# Side-chain replacements in an antibody Fv against a JAB domain-containing protein

The target was a JAB domain-containing protein from Bacillaceae.

Target sequence: MQRADTFIMKKEVYLEMINCCRQKLPLEGCGLISGREGFGETLWCLPDSSISQSMFYISQDTLFSVVKQIEKRNEKLTGVFHSHPTTPAYPSSYDIRNNPYSHLAYLIVSFKKSEPDVGIFKIINQKHVSPLKIKVV

Starting Fv, numbered sequentially along each chain: VH: EVQLLESGGRLVQPGGSLTLSCAASGFPIRYGIISWLRQAPGKGLEWVSGIDGVFEATYYAASVKGRFTISRDNSKNTLYLQMNSLTADDTAVYYCAKVGSKENSGLALAYWGQGTLVTVSS VL: DIQMTQSPSTLSASVGDRVNITCRASQSIRIYLAWYQQKPGKAPKFLMYKYSTLATGVPSRFSGSGSGTEFTLTISSLQPDDFATYYCQHARDFPITFGQGTKVEIK

In silico complex, binder last:
């Protein structure tokens, strides 16, 4: 298992996440990350920009389909991501309040600057934000 | 077809405890967003507690937080509500209800059980 | 918590009347409003979601309008089957909450 302060993800997954979010500009992109041992091994880009505000807005049919595919790969959810087209790579108060998933890495891709910036966090008890280090392999 | 069937409602004394069950069929409960709701006699609907199966998150109304616990048994496809420190204000028909599976509907409750009555009285 | 307020609490109407029920949220819920119909002794019936999208099997005389903080359920020509209590629900995030209900009864 990876260190508690570090999220390990494959280079292709990292790049795919950025591309998933870039293709949605000027709207927010979003999706899921899965893997084994808590790693980021597979990216699941979601098509509907409105769900970046809350995972409650994912169609349950879509979510069921993705989770079945994750399970067929012998993987588990390890992270969730969305983008900030114009704000920093840090969770908003809304993001913090609406993320009760303390066991998942919470990733934000920011396009505020000319080059994309990625922040990674754990959000604990919908209140405490703990930054994570990323290791791209 | 999504179906929900509540059970376990009965008469209990104030200060007592009770566990309600909601047997689900037509979908795996581990993927569902499901809530408990209640309706006191002659009164409106009140949301009590909810669970997001995929993301393993639980939520409670302020009126029940610390007294009630929502849980599930994925192998039995059953949702539970453990109710402790019951008072007369907890007297109600209790429903379980599932968020709909179509389109981006938010937390709209598309499927409802028939309800189970809990009466808290000495 | 987002509070939902319905008006009127009770509405007397005749078959054929146009009926409007208003629901106000204490803060913006954007489009995430649902409506339910409930008859005595029965579970609520899912009527409408995303403020204006009819649930399966709901007659076209029902319609919804609004956004943000103010929403309206309209029954264009009231039928005998429509005498019931109606509830709005915000569906934006947890905790979800309901309006106090509007009873539509025969005049």
């Amino acid at each position: 298992m990876q260190r508690a302060d570090t999220f390990i993800m494959k280079k292709e997954v990292y790049l795919e996440m950025i591309n998933c979010c870039r293709q949605k500009l000027p709207l927010e992109g979003c999706g899921l990350i899965s893997g084994r041992e808590g790693f980021g091994e597979t990216l699941w880009c979601l098509p509907d920009s409105s769900i970046s505000q809350s995972m409650f807005y994912i169609s349950q049919d879509t979510l069921f389909s993705v989770v079945k595919q994750i399970e067929k790969r012998n993987e588990k959810l390890t992270g969730v991501f969305h983008s900030h087209p114009t704000t920093p790579a840090y969770p908003s108060s809304y993001d913090i309040r609406n993320n009760p998933y303390s066991h998942l890495a919470y990733l934000i891709v920011s396009f505020k600057k000319s080059e994309p910036d990625v922040g990674i966090f754990k959000i604990i008890n919908q209140k405490h934000v703990s930054p994570l280090k990323i290791k791209v392999v | 077809e999504v179906q929900l069937l509540e059970s376990g409602g009965r008469l209990v004394q104030p200060g007592g405890s009770l566990t309600l069950s909601c047997a689900a069929s037509g979908f795996p409960i581990r993927y569902g967003i499901i809530s408990w709701l209640r309706q006191a006699p002659g009164k409106g609907l009140e949301w009590v507690s909810g669970i997001d199966g995929v993301f393993e998150a639980t939520y409670y109304a302020a009126s029940v937080k610390g007294r009630f616990t929502i849980s599930r048994d994925n192998s039995k496809n059953t949702l539970y509500l453990q109710m402790n420190s019951l008072t007369a204000d907890d007297t109600a028909v209790y429903y379980c209800a599932k968020v709909g599976s179509k389109e981006n509907s938010g937390l709209a409750l598309a499927y409802w059980g028939q309800g189970t009555l809990v009466t808290v009285s000495s | 918590d987002i509070q939902m307020t319905q008006s009127p609490s009770t509405l007397s109407a005749s078959v054929g009347d146009r009926v409007n029920i208003t629901c106000r949220a204490s803060q913006s819920i954007r489009i995430y409003l649902a409506w339910y119909q409930q008859k005595p002794g029965k579970a609520p019936k899912f009527l409408m979601y995303k403020y204006s999208t009819l649930a399966t099997g709901v007659p076209s005389r029902f319609s919804g309008s609004g956004s943000g903080t103010e929403f309206t359920l309209t029954i264009s020509s009231l039928q005998p089957d429509d005498f019931a209590t109606y509830y709005c629900q915000h569906a934006r995030d947890f905790p979800i909450t309901f309006g106090q209900g509007t009873k539509v009864e025969i005049k």

Every structure and binding outcome described here came from computational prediction, and none was measured.

## Heavy-chain A57L/S101Y with light-chain F94N

In the starting design, heavy-chain Ala57 rested against target Tyr101, heavy-chain Ser101 grazed target Ser59, Gln60 and Asp61, and light-chain Phe94 met target Phe56. Replacing all three gave a poorer predicted binder, so the starting design remained the running best. The variant could not be placed reliably on the target, and no single replacement could be blamed.

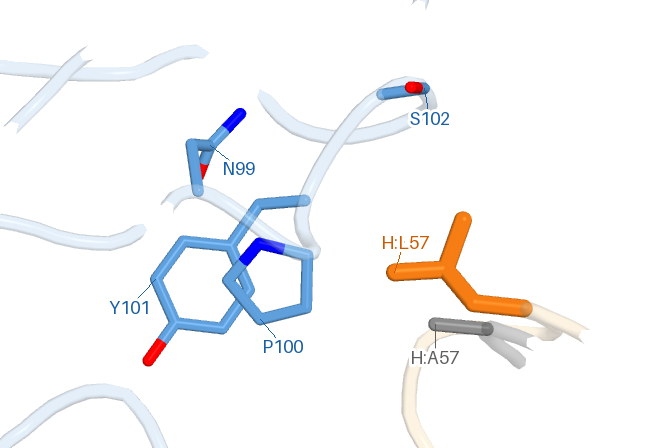
Heavy-chain A57L beside target Asn99, Pro100, Tyr101 and Ser102, with the old side chain gray, the new one orange and target residues blue. Only one of the repeated predictions is pictured each time, with dashes for its possible hydrogen bonds; the text counts only contacts that most of the models share.

## Heavy-chain A57K

Lysine alone replaced the heavy-chain alanine lying against target Tyr101. Predicted affinity fell, and the binding geometry was uncertain. Since both leucine and lysine appeared in poorer variants, this position may have had room only for a small side chain.

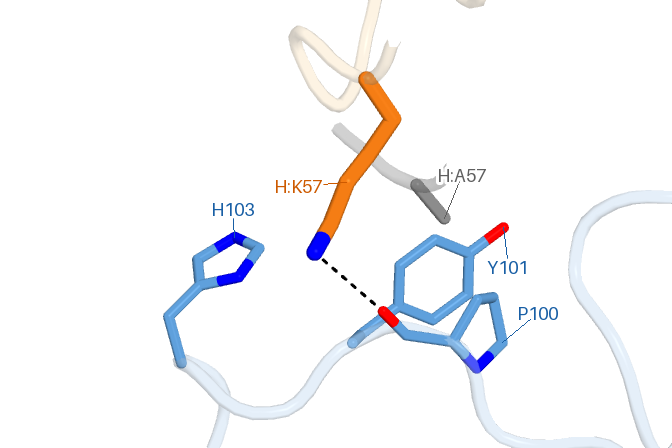
Heavy-chain A57K with target Pro100, Tyr101 and His103.

## Heavy-chain S101E

Heavy-chain Ser101, at the edge of target Ser59, Gln60 and Asp61, became glutamate. By the model, this variant was less likely to bind. No dependable complex emerged, although added bulk or repulsion from target Asp61 was a plausible cause.

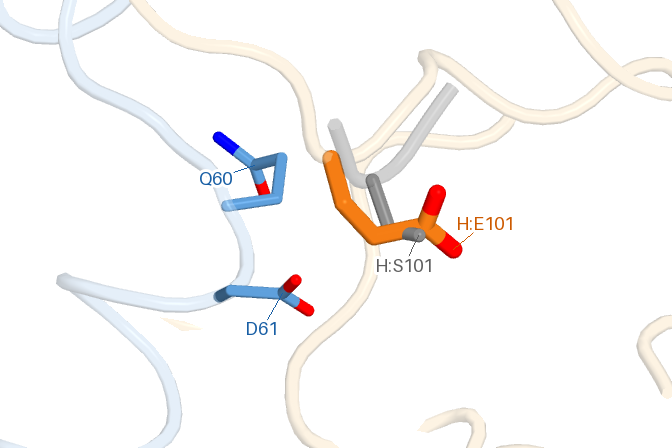
Heavy-chain S101E near target Gln60 and Asp61.

## Light-chain D93N

Light-chain Asp93 brushed target Phe56 and Asn98, and asparagine preserved its shape while removing its charge. The result was a poorer predicted binder with no well-defined placement. The charge may have mattered in this background, but the original contacts did not show why.

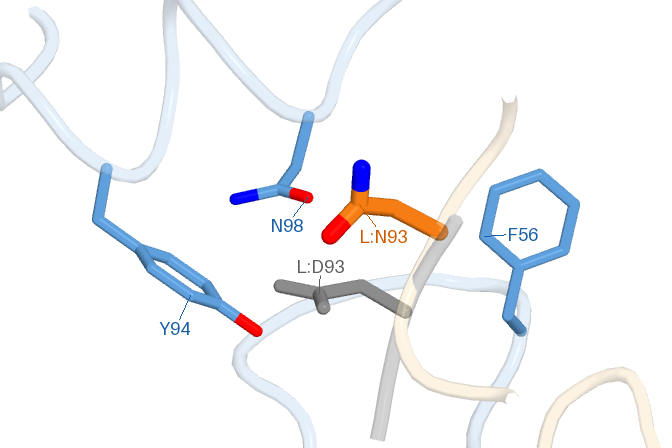
Light-chain D93N among target Phe56, Tyr94 and Asn98.

## Heavy-chain L107F

Phenylalanine replaced heavy-chain Leu107, which lay against target Phe56. Predicted affinity dropped, and the model settled on no reliable arrangement. Aromatic rings can pair favorably, but the larger, flatter side chain may not have fitted here.

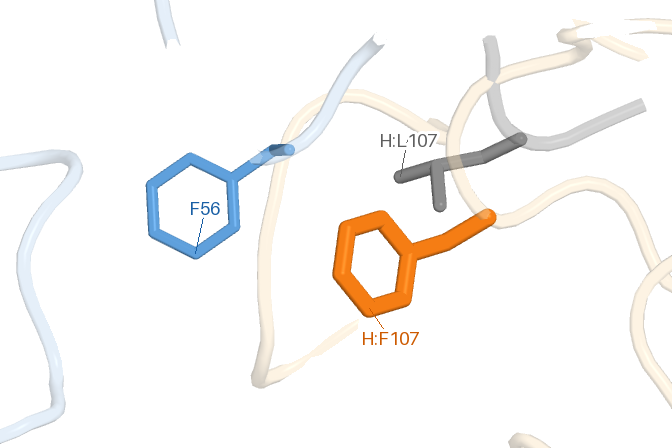
Heavy-chain L107F next to target Phe56.

## Heavy-chain P28V

Heavy-chain Pro28, in CDR-H1, contacted target Phe64 and was exchanged for valine. The model judged binding less likely and left the complex unresolved. As valine is also nonpolar, the loss may have reflected proline's ring shape or its restraint of the loop.

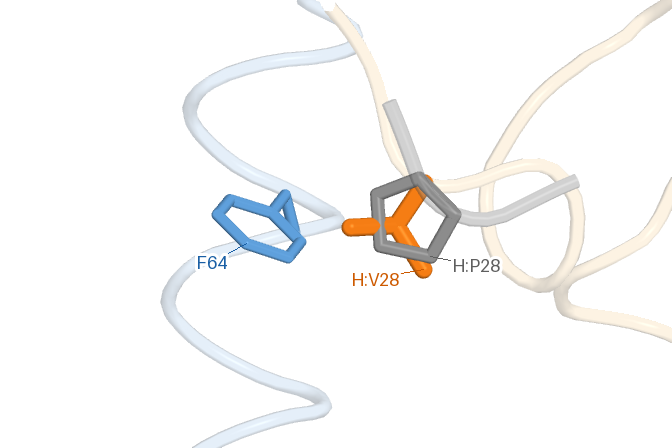
Heavy-chain P28V alongside target Phe64.

## Light-chain F94Y

This replacement added a hydroxyl to light-chain Phe94, a packing partner of target Phe56. The variant was a poorer predicted binder and yielded no trustworthy structure. A preference for a wholly nonpolar side chain would fit both this result and the earlier variant containing light-chain F94N.

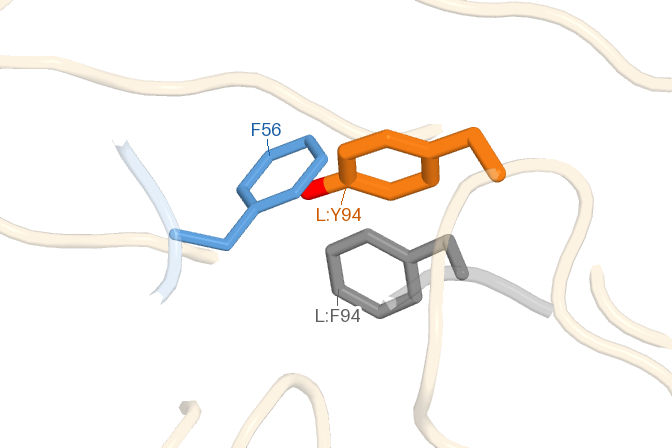
Light-chain F94Y with target Phe56.

## Heavy-chain E56N

Heavy-chain Glu56, in marginal contact with target His103, became the shorter, neutral asparagine. Predicted affinity fell. With the new geometry uncertain, so faint an original contact offered little explanation.

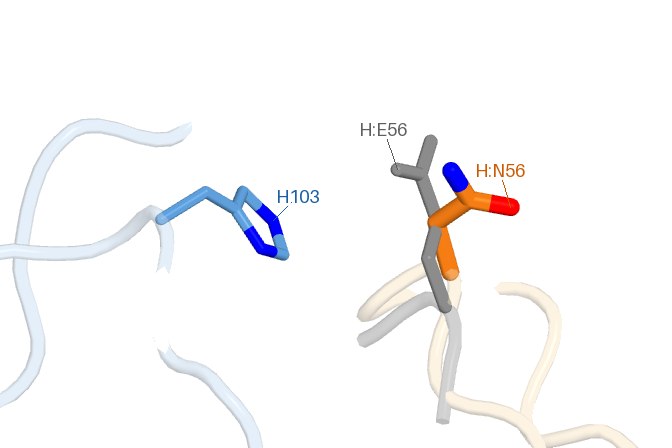
Heavy-chain E56N near target His103.

## Heavy-chain Y31R/D52E/S101W

Heavy-chain Tyr31 lay across target Phe64, Val67 and Glu71, hydrogen bonding to the last. It was replaced together with heavy-chain Asp52, which skimmed target Phe56 and Tyr101, and heavy-chain Ser101, which bordered target Ser59 to Asp61. The combination was less likely to bind, by the model, and lacked a reliable placement. Arginine could in principle pair with target Glu71, but losing the aromatic cover on that helix may have cost more, as may either accompanying replacement.

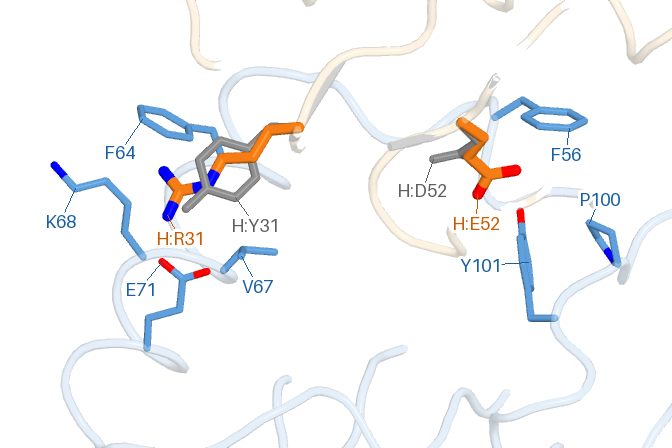
Heavy-chain Y31R/D52E laid onto the earlier design's pose, with target Phe56, Phe64, Val67, Lys68, Glu71, Pro100 and Tyr101.

## Heavy-chain D52Y

Tyrosine replaced heavy-chain Asp52, which had scarcely reached target Phe56 and Tyr101. Predicted affinity rose, and this variant became the running best. The new side chain packed against target Phe56 and Leu63 and hydrogen bonded to the backbone of target Met55. It probably suited this nonpolar patch better than a carboxylate did, its ring filling space while its hydroxyl found a polar partner.

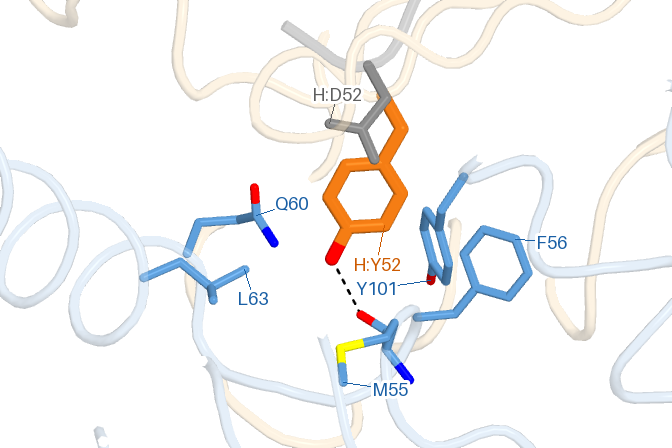
Heavy-chain D52Y among target Met55, Phe56, Gln60, Leu63 and Tyr101.

## Heavy-chain K102Q

With heavy-chain D52Y carried forward, glutamine replaced heavy-chain Lys102, which had no persistent contact with the target. The variant was a poorer predicted binder than the running best. Glutamine made no lasting contact either, so direct interactions did not explain the loss.

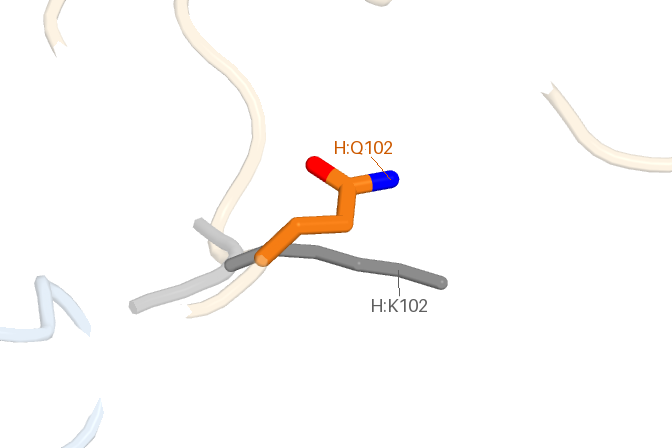
Heavy-chain K102Q, with no target residue close enough to be drawn.

## Heavy-chain G106S

Heavy-chain Gly106, lightly touching target Phe56 and Tyr57, became serine. Binding was less likely, by the model. Serine grazed only target Phe56, while heavy-chain Tyr59 gained packing against that same ring. Glycine may have allowed a CDR-H3 conformation that serine disfavored.

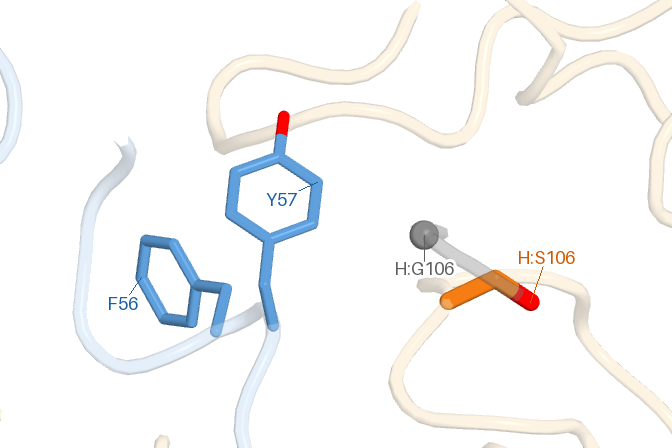
Heavy-chain G106S beside target Phe56 and Tyr57.

## Heavy-chain P28Q/F55Q/L107F

Three heavy-chain residues changed together: Pro28 on target Phe64, Leu107 on target Phe56, and Phe55, nestled among target Leu32, Met55, Leu77, Val80 and Tyr101. Predicted affinity fell sharply, and no credible complex was obtained. Putting a polar amide into that hydrophobic pocket was probably costly. Its share could not be isolated, however, and single replacements at both other positions had already been unfavorable.

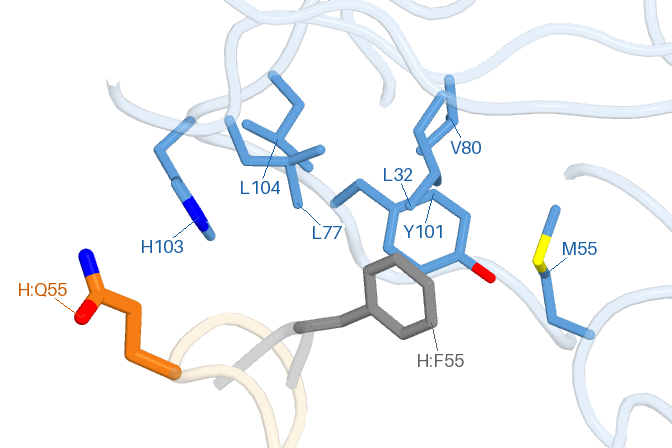
Heavy-chain F55Q laid onto the earlier design's pose, with target Leu32, Met55, Leu77, Val80, Tyr101, His103 and Leu104.

## Heavy-chain I33L

Heavy-chain Ile33, packed against target Gln60, was exchanged for its isomer leucine. This gave a better predicted binder, and the replacement joined heavy-chain D52Y in the running best. Leucine itself only brushed target Phe56 and Gln60. Elsewhere, heavy-chain Tyr59 gained packing against target Phe56, while heavy-chain Glu103 approached the similarly charged target Asp48. The benefit was therefore probably indirect, with altered branching letting neighboring residues settle differently.

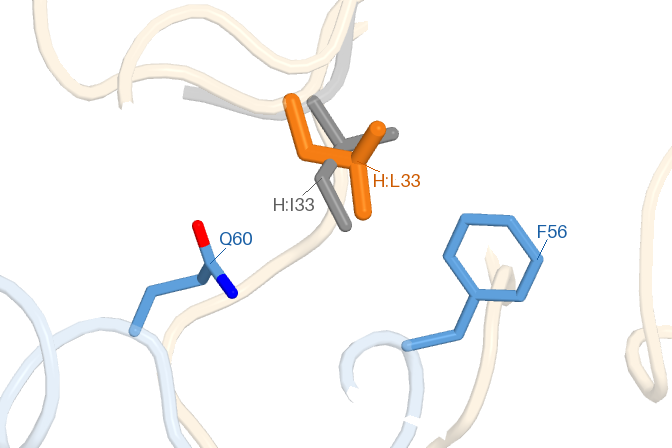
Heavy-chain I33L with target Phe56 and Gln60.

## Heavy-chain K102Q with light-chain R92L/D93N

In the running best, heavy-chain Lys102 grazed target Ser59, and light-chain Asp93 lay against target Phe56. Light-chain Arg92 made a backbone hydrogen bond to target Tyr57 but sat near the positive charge of target Arg97. Replacing all three left predicted affinity essentially unchanged, and the variant was not kept.

Light-chain Leu92 retained the backbone bond without the charge conflict, light-chain Asn93 contacted target Phe56, Tyr94 and Asn98, and heavy-chain Gln102 had no stable partner. Heavy-chain Tyr52 gained packing against target Gln60. Heavy-chain Glu103 left target Asp48 and Ser59, and heavy-chain Asn104 lost its backbone bond with target Tyr57. Because the other two replacements had each been unfavorable alone, light-chain R92L may have compensated, but it was never tested separately and the backgrounds differed.

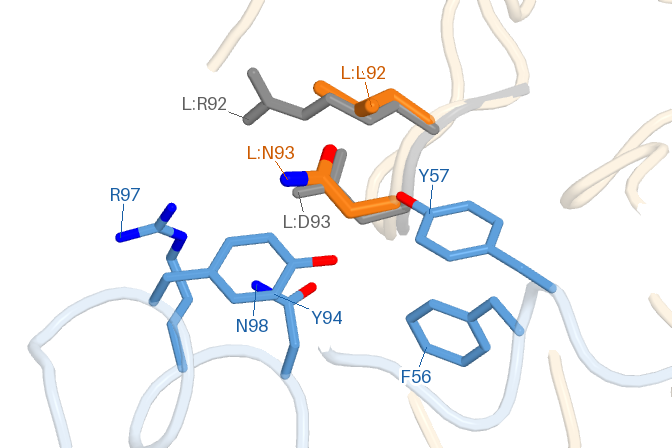
Light-chain R92L/D93N among target Phe56, Tyr57, Tyr94, Arg97 and Asn98.

## Light-chain R30Y/Y51A/T53N

Light-chain Arg30 hydrogen bonded to target Gln53 and Tyr57, whereas light-chain Tyr51 and Thr53 had no consistent target contact. With all three replaced, the variant was more likely to bind, by the model, and became the running best.

Light-chain Tyr30 traded the hydrogen bonds for packing against target Ile51, and the other two positions remained unengaged. In the heavy chain, Tyr52 gained packing against target Gln60, Ser101 formed a backbone-to-backbone bond with that residue, and Tyr59 bonded to the backbone of target Asn98. Heavy-chain Glu103 moved away from target Asp48 and Ser59, and heavy-chain Asn104 lost its backbone-to-backbone bond with target Tyr57. The new nonpolar contact and this wider adjustment may both have helped, but no single replacement could be credited.

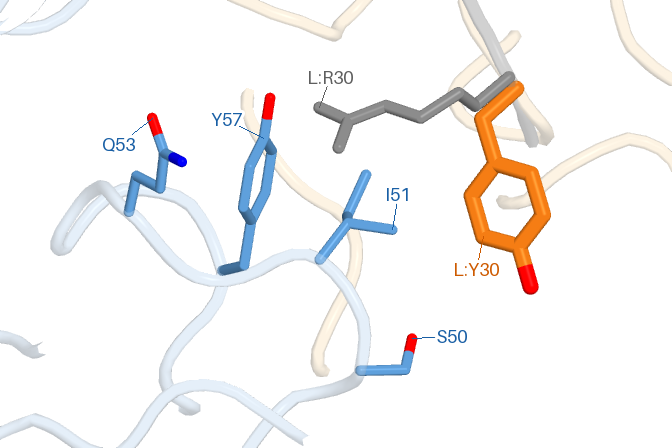
Light-chain R30Y near target Ser50, Ile51, Gln53 and Tyr57.

## Heavy-chain I33L/D52Y with light-chain R30Y/Y51A/T53N

The best design overall carried these five replacements. It was a far better predicted binder than the starting Fv, and its interface was modelled with confidence.

Final sequence: VH: EVQLLESGGRLVQPGGSLTLSCAASGFPIRYGLISWLRQAPGKGLEWVSGIYGVFEATYYAASVKGRFTISRDNSKNTLYLQMNSLTADDTAVYYCAKVGSKENSGLALAYWGQGTLVTVSS VL: DIQMTQSPSTLSASVGDRVNITCRASQSIYIYLAWYQQKPGKAPKFLMYKASNLATGVPSRFSGSGSGTEFTLTISSLQPDDFATYYCQHARDFPITFGQGTKVEIK

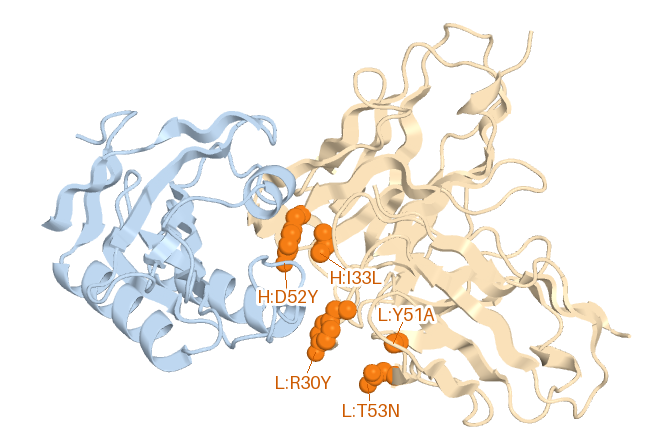
The whole final complex, with the target pale blue, the binder pale orange and side chains that differ from the start as orange spheres.

## What the predictions favored against this target

The predictions favored an interface built on heavy-chain aromatics. Phe55 occupied the pocket around target Leu32, Leu77 and Val80, while Tyr31 covered the helix bearing target Phe64 and Val67, beside a salt bridge from heavy-chain Arg30 to target Glu71. Heavy-chain Tyr52 and Tyr59 each combined ring packing with a hydrogen bond to the target backbone. Together with heavy-chain Leu107 and light-chain Phe94, they surrounded target Phe56.

Around this core, the model preferred small residues at heavy-chain Ala57, Ser101 and Gly106, along with heavy-chain Pro28 and Leu33. Light-chain Asp93 ultimately formed a salt bridge with target Arg97, and light-chain Tyr30 reached target Ile51, although the tyrosine was supported only as part of a group.

The predictions argued against enlarging the small residues or heavy-chain Leu107, adding polarity to the interface phenylalanines, and assuming that peripheral charges such as heavy-chain Glu56 and Lys102 were dispensable.